The target is a DUF3846 domain-containing protein from Hyphomicrobiales, and the sequence shown may be just one domain of it.

Target sequence: MVRANTAYVLDPETTIFKPVELQVDLGIRPLYAIIGCRLLEVVRFDERHTLFVDEEGLQDGLTAFTIFEGFPQPIAGKIVLVGGDGSTPYTSPLISLEDVAKHFKCCRPVLDPVFAKADEISPGGIIIAGALAGLQCRIERRAPTLVEGEA

The site includes a target strand running from A133 to I139, flanked by loop residues L132 and R141. Beside it lies a largely nonpolar surface that includes target L58, L62, F65, I67, P74, C107 and P109. The binder is a 67-residue minibinder that meets this site mainly through its first helix and third strand.

Starting binder sequence: GIRTLRVPAKQTSKEGNSKYRVIEMNVDADDEEAVAKAIGKAVLQHILAFLQQPEMTSMTILFKFVN

Folding the sequences together gives this model.
Amino acid sequence: MVRANTAYVLDPETTIFKPVELQVDLGIRPLYAIIGCRLLEVVRFDERHTLFVDEEGLQDGLTAFTIFEGFPQPIAGKIVLVGGDGSTPYTSPLISLEDVAKHFKCCRPVLDPVFAKADEISPGGIIIAGALAGLQCRIERRAPTLVEGEA
Amino acid sequence: GIRTLRVPAKQTSKEGNSKYRVIEMNVDADDEEAVAKAIGKAVLQHILAFLQQPEMTSMTILFKFVN
Repeated sequence: MVRANTAYVLDPETTIFKPVELQVDLGIRPLYAIIGCRLLEVVRFDERHTLFVDEEGLQDGLTAFTIFEGFPQPIAGKIVLVGGDGSTPYTSPLISLEDVAKHFKCCRPVLDPVFAKADEISPGGIIIAGALAGLQCRIERRAPTLVEGEA
Repeated sequence: GIRTLRVPAKQTSKEGNSKYRVIEMNVDADDEEAVAKAIGKAVLQHILAFLQQPEMTSMTILFKFVN
């Protein structure tokens, strides 16, 4: 028999925020699988809840991000919320999906190429590889989309 | 081929909160693999800063290869 608790998982790429079942006796291993990372970072959500995130997420390329209210930097990739202080065994959250979601904003960068038209040489000049001169960037910002989980 | 491009001065709030960034690329412009890697890393760093400025509507990143 496998004991299980609920965790909340945010995927900023899809904006989906939903409960999932964690097998308590597997410890930290399911968190690595859910997030898909080499190293986990523990971030305090509040006095009774902990976030797990990819410690190296900001180093591994351009992905989808979450802005967490009050946290000093963006979080890359999926986020897992559990009850407790980050030690095992984790407990189920004591706060609703809706109340957690108020503290997150999902952010997806959108990039379009900028192609050069060279009509003068400026001081310092821009040398481009082929026709690509740059990228125009915008950010889609959305609240998490709540998916009702198991009752 | 390689082209030289005039880079506009930084402009904020002109048509929405748009900004221009010029990134100096310390790689051989003819080395396509090195260029792509350098672009990816530089773009990420500027996007991370953009994420923390919610009033900014867009950012244009221009590449400047030195040498």

All structures and binding effects described here are computed rather than measured, so however reasonable they seem, they remain predictions.

What does F to A at position 50 do to the starting design? In the binder's helix, F50 rests against target C137, R138 and I139 and makes a backbone hydrogen bond to R141. Predicted binding is essentially unchanged, and the start remains the running best. Alanine keeps only the hydrogen bond, while binder M56, T57 and M59 gain backbone bonds to the target that may offset the missing ring.

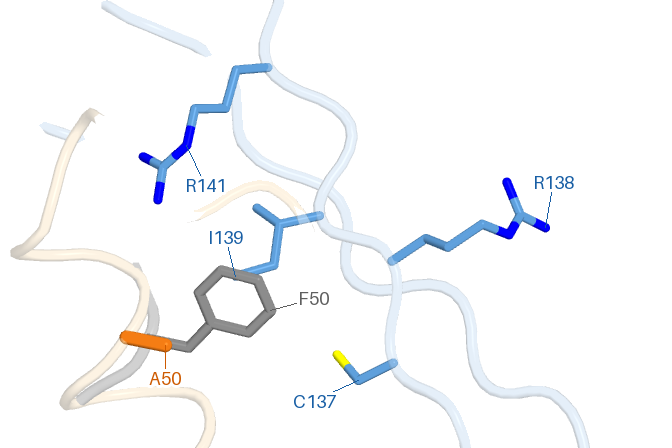
F to A at binder position 50, with the old side chain in gray, the new one in orange, and target C137, R138, I139 and R141 in blue. Throughout, dashed lines are the polar contacts of just the one model drawn; the text counts only contacts that most of the models share.

How does the binder respond to L to F at position 51? This helix leucine sits among target F65, P74, C107 and I139, its backbone bonded to R141. The substitution is predicted to weaken binding and is dropped. The variant cannot be placed reliably on the target, perhaps because a rigid ring is too bulky for the space.

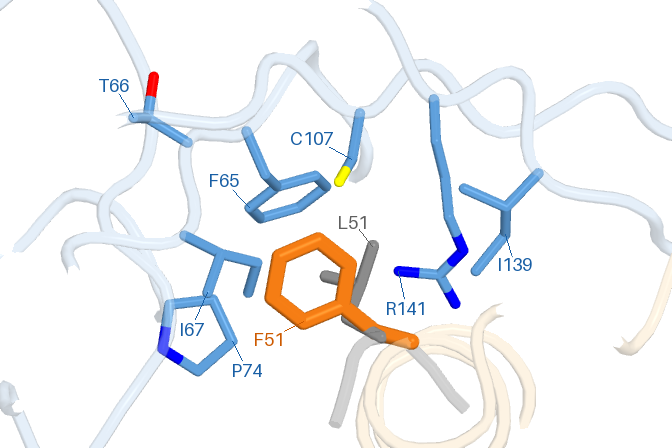
L to F at position 51, overlaid on the earlier pose near target F65, I67, P74, C107 and I139.

What about L to I at position 51, where the leucine has those same neighbors? This is predicted to be harmless, but it is not adopted. Isoleucine retains the contacts and also reaches target I67, while binder L48 picks up target P74. An aliphatic side chain of equal size apparently fills the space about as well.

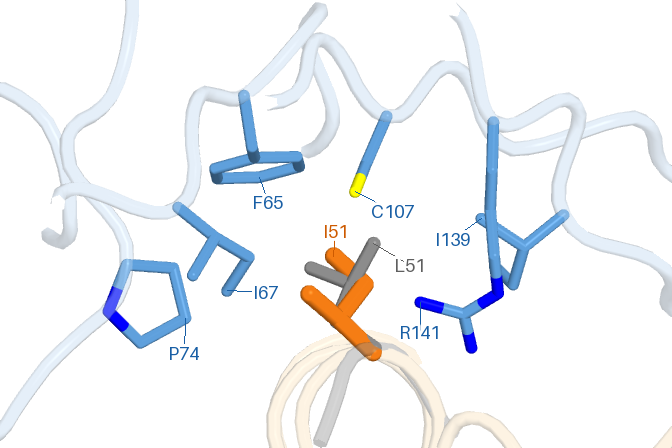
L to I at position 51, among target F65, I67, P74, C107 and I139.

What follows from I to F at position 61? In the binder's third strand, I61 pairs its backbone with target L135 and touches C137. Predicted affinity stays about level, so isoleucine remains. The pose shifts, and the ring adds packing against target L135, but binder F50 loses target R138 and binder F63 loses target L132. The gains and losses may cancel.

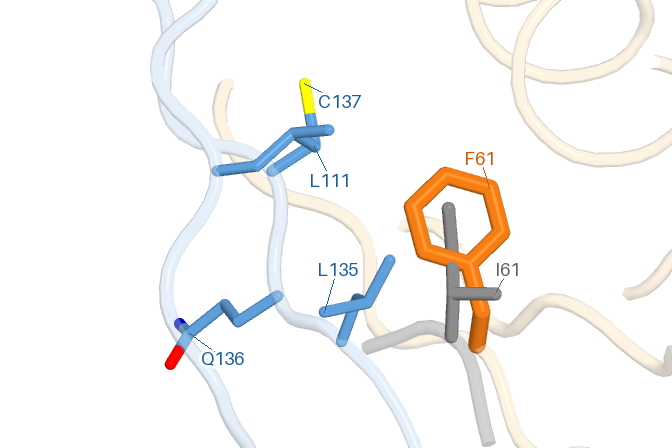
I to F at position 61, beside target L111, L135, Q136 and C137.

How do V to L at position 43 and F to Y at position 50 fare together? Both lie in the helix, the valine against target L135 and the phenylalanine against target C137, R138 and I139. Predicted binding is reduced, and neither is kept. Both new residues hold the same partners, and only the contact of binder I61 with target C137 disappears, which leaves the result largely unexplained.

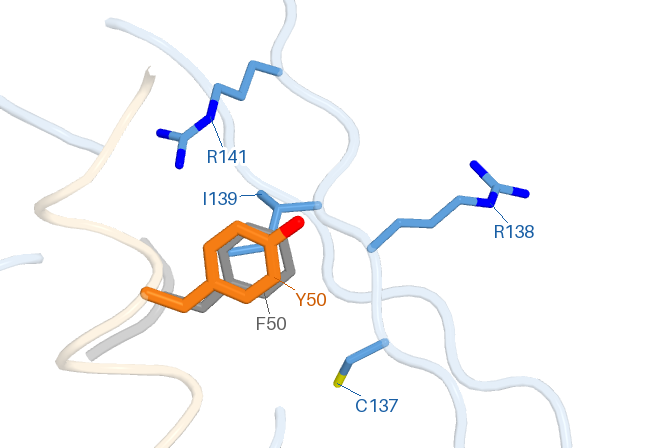
F to Y at position 50, with target C137, R138, I139 and R141.

What is the effect of L to Y at position 5? This leucine, in the binder's first strand, only grazes target A133. The substitution is predicted to be helpful and enters the running best. Tyrosine makes no lasting target contact, so the effect is probably indirect. In a shifted pose, binder I47 reaches target L111, binder L48 reaches target P74, and binder Q52 bonds to the backbone of target F71, although some other helix contacts are lost.

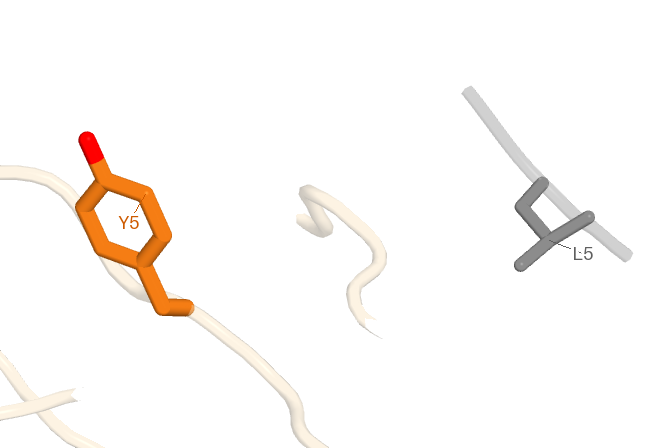
L to Y at position 5, with the old binder overlaid on the new pose and no target residue near enough to draw.

Where do M to D at position 56 and F to M at position 63 lead? The binder's loop residue M56 makes a backbone bond to target R141, and its strand residue F63 covers target L132 through L135. Predicted affinity falls, so the pair is set aside. Aspartate has no stable contact, and methionine keeps the backbone bond to target A133 but stops packing against it. Binder F50 also loses its bond to target R141. Either substitution could be responsible.

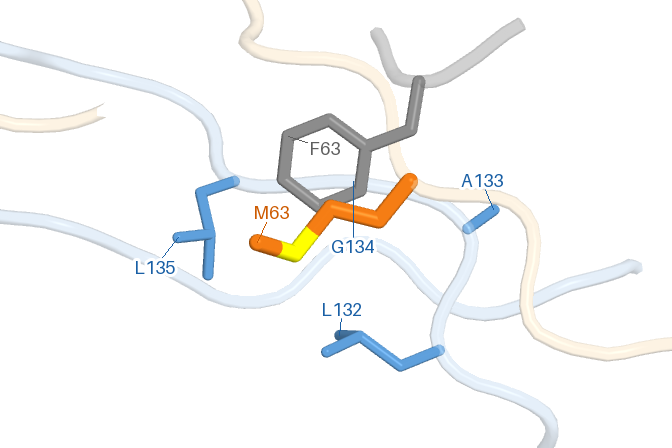
F to M at position 63, alongside target L132, A133, G134 and L135.

With Y5 in the binder, what does F to A at position 50 do? Here the ring touches target C137 and I139. This time the substitution is predicted to strengthen binding, and it is carried forward. Alanine keeps the backbone bond to target R141, binder L44 regains target G61, and binder L51 loses target I139. These contacts do not readily explain the gain, but the contrast with the first round suggests that the effect depends on the surrounding sequence and pose.

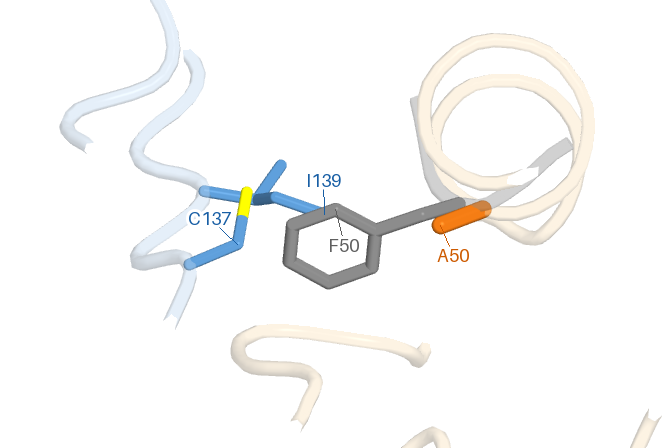
F to A at position 50, next to target C137 and I139.

What happens with I to L at position 61 and F to P at position 63? These strand residues pair their backbones with target L135 and A133 respectively, and the ring lies over target L132 through L135. Predicted binding is greatly reduced, and both are discarded. Leucine maintains its pairing, but proline holds no steady contact. Proline lacks an amide hydrogen and suits strands poorly, making it the likelier cause, though this round does not isolate it.

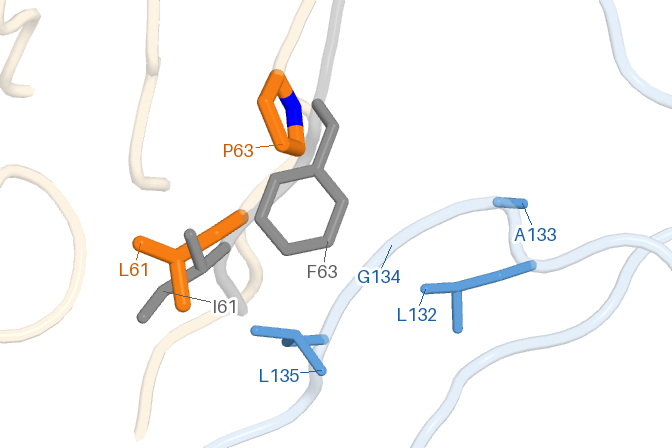
I to L at position 61 and F to P at position 63, with target L132 through L135.

How does the design fare with Q to M at position 11 and L to W at position 48? Binder Q11, in the first strand, has no regular target partner, while helix residue L48 touches target L58, F65 and P74. Predicted affinity rises, and both join the running best. M11 stays out of contact and W48 keeps the leucine's partners. New contacts link binder L44, L51 and F65 to target L62, P109 and I126 respectively. The broad indole may cover the nonpolar patch better, but a contribution from M11 cannot be excluded.

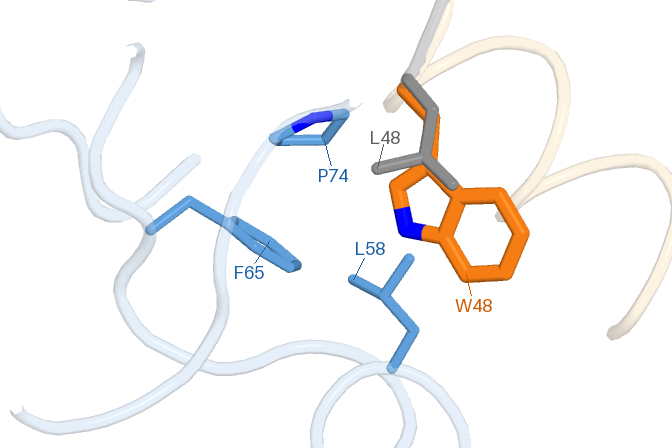
L to W at position 48, facing target L58, F65 and P74.

What comes of Q to M at position 52? At the end of the binder's helix, Q52 hydrogen-bonds to the backbone of target F71 and lies along P72, Q73 and P74. Predicted binding is about the same, so the running best stands. Methionine gives up the hydrogen bond and adds a nonpolar contact with target I67, plausibly an even trade.

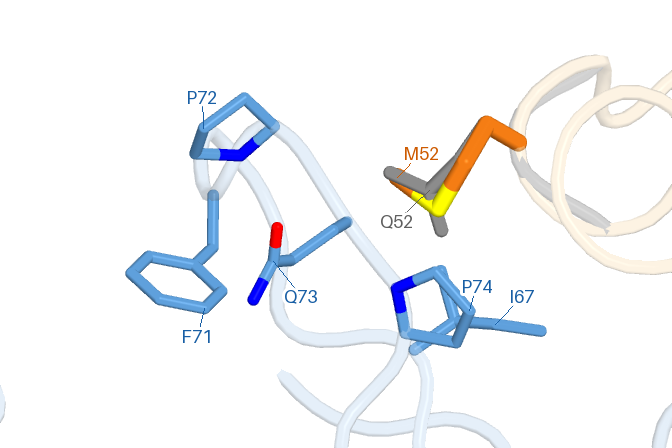
Q to M at position 52, near target I67 and F71 through P74.

What do M to H at position 59 and F to L at position 65 do? Both are in the binder's third strand. M59 makes backbone bonds to target Q136 and C137 and leans on the latter, while the binder's F65 touches target I126 and I127. The pair is predicted to be very harmful and is rejected. No dependable pose emerges. A more polar residue at 59 or a smaller one at 65 might unsettle the strand.

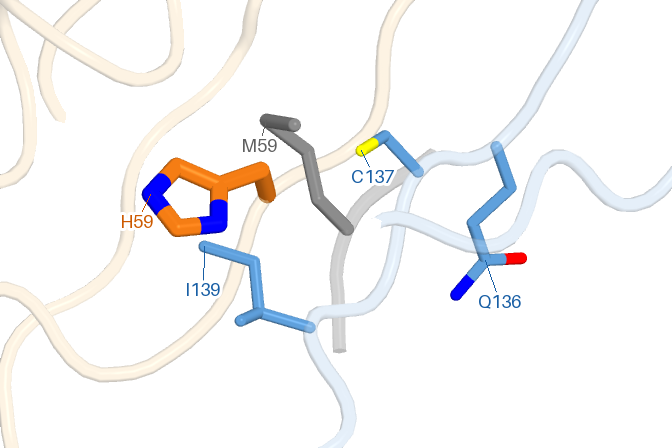
M to H at position 59, with target Q136, C137 and I139.

How about L to F at position 51 with T to S at position 57? Binder L51 now nestles among target F65, I67, P74, C107 and P109, and strand residue T57 pairs its backbone with target I139. Predicted affinity falls steeply, and neither is retained. The binder's placement is again uncertain. The second round points to crowding by phenylalanine, although serine, which favors strands less than threonine does, may add to the loss.

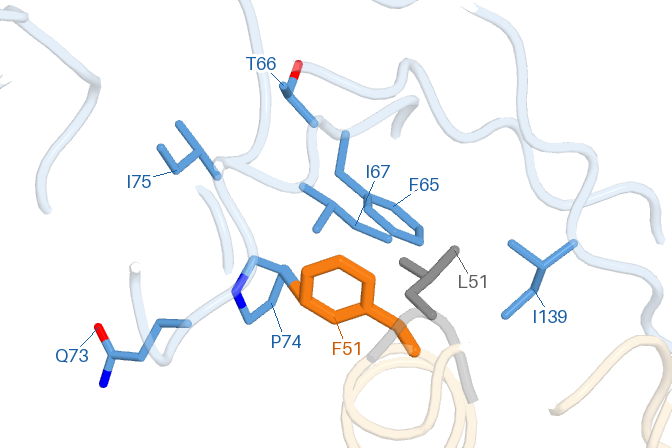
L to F at position 51, shown with target F65, I67, Q73, P74 and I139.

What does L to T at position 51 do, given the leucine's same nonpolar neighbors? It is predicted to weaken binding greatly, so leucine stays. Threonine keeps the backbone bond to target R141 and touches I139, but loses all the leucine's packing partners, and binder Q52 loses target F71 and P74. Threonine is probably too short and polar for this pocket. Its branching seems less to blame, since isoleucine branches at the same carbon.

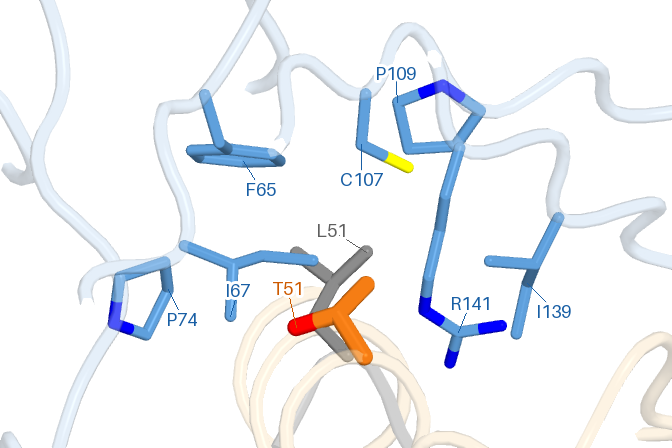
L to T at position 51, amid target F65, I67, P74, C107, P109 and I139.

What is the result of I to K at position 47? This helix isoleucine contacts target L62, P109, L111 and C137. Predicted binding is sharply reduced, and the substitution is left behind. With no trustworthy pose, new contacts cannot be read, but burying a charge among these nonpolar side chains would likely be costly.

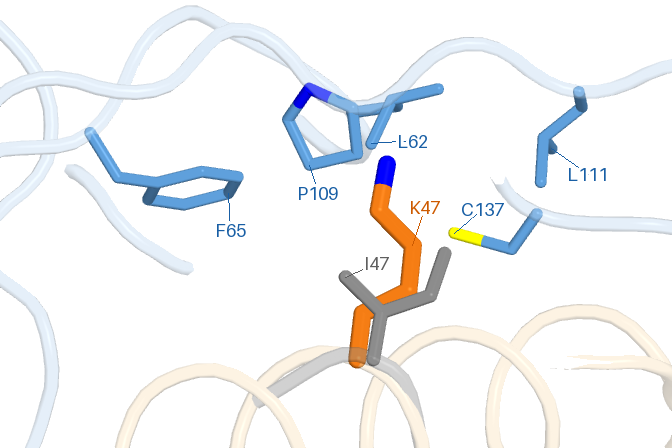
I to K at position 47, overlaid on the earlier pose beside target L62, F65, P109, L111 and C137.

How do Y to L at position 5 and Q to M at position 52 combine? Binder Y5 has no stable target contact, and Q52 meets the target loop from F71 to P74. Together they are predicted to be helpful, giving a new running best. The restored leucine makes no persistent contact, and methionine again exchanges the bond to target F71 for packing against I67. Because M52 alone makes little difference, the gain seems to need L5, alone or in combination, for reasons the contacts do not reveal.

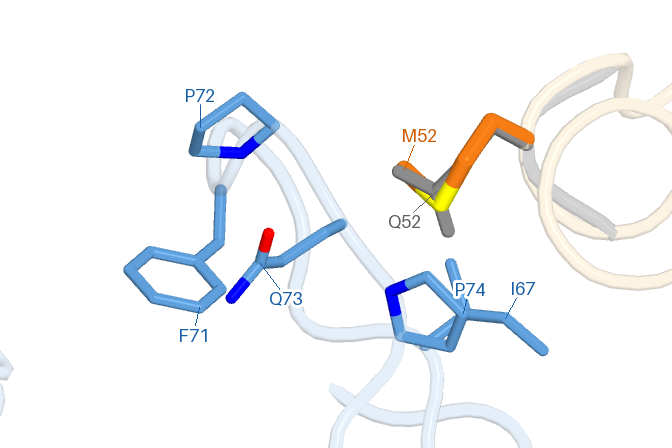
Q to M at position 52, beside target I67, F71, P72, Q73 and P74.

What happens with I to R at position 39, a helix residue that rests on target I128? The substitution is predicted to be harmless, though it is not carried forward. Arginine only brushes target L132. This position probably lies at the rim of the interface, where a charge can stay in water.

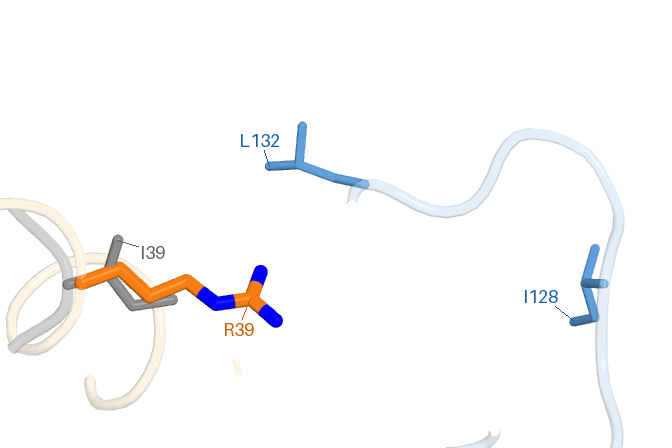
I to R at position 39, with target I128 and L132.

And what of M to S at position 52, where methionine lies against target I67, P72, Q73 and P74? Predicted affinity falls, and methionine is retained. Serine hydrogen-bonds to the backbone of target P72 but loses the packing. Since glutamine and methionine perform alike, reach appears to matter more here than polarity.

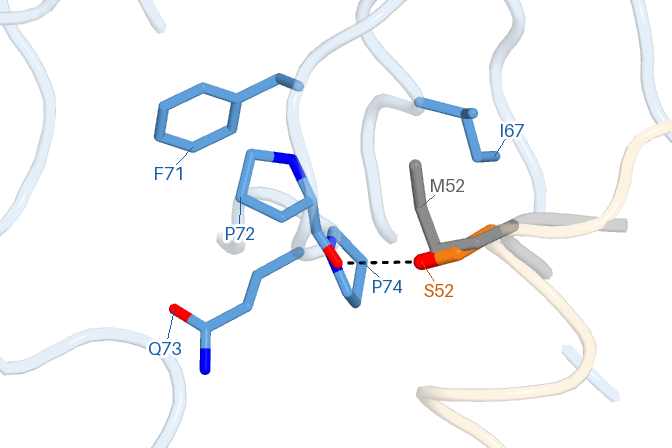
M to S at position 52, near target I67 and F71 through P74.

The best design overall is the one from the sixteenth round, with predicted binding greatly improved over the start. It carries Q to M at position 11, L to W at position 48, F to A at position 50 and Q to M at position 52, and has the original leucine at position 5.

Final binder sequence: GIRTLRVPAKMTSKEGNSKYRVIEMNVDADDEEAVAKAIGKAVLQHIWAALMQPEMTSMTILFKFVN

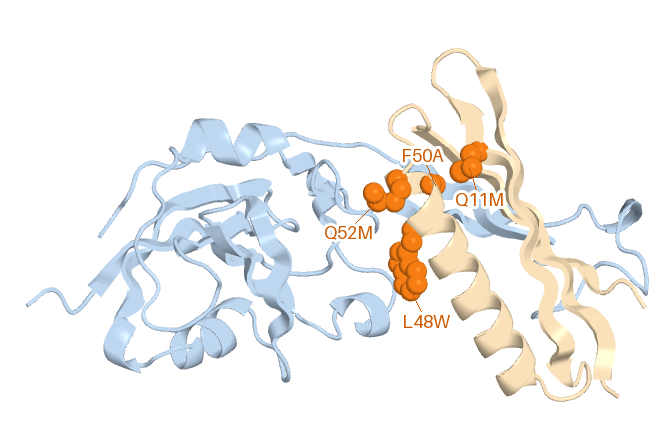
The whole final complex, with the target in pale blue, the binder in pale orange and the side chains that differ from the start as orange spheres.

For this target, the predictions favor a binder helix with a nonpolar face. Binder V43 and L44 cover target L135, G61 and L62, while I47 and L51 appear central. Position 47 favors a nonpolar side chain over lysine, and position 51 favors leucine or isoleucine over the bulkier phenylalanine or the small, polar threonine. Tryptophan at 48 fits against target L58, F65 and P74, although its predicted benefit is seen only alongside M11. Position 52 favors a side chain long enough to lie along the target loop, whereas alanine suffices at 50 and position 39 tolerates arginine.

The predictions also favor a binder strand whose backbone at positions 57, 59, 61 and 63 pairs with target I139, C137, L135 and A133, with the helix end and following loop offering backbone bonds to target R141. Position 61 accepts isoleucine or phenylalanine, and phenylalanine is the best-supported choice at 63. On the evidence of paired substitutions only, the predictions favor keeping binder M56, M59 and F65, and avoiding proline where the strand must bond to the target.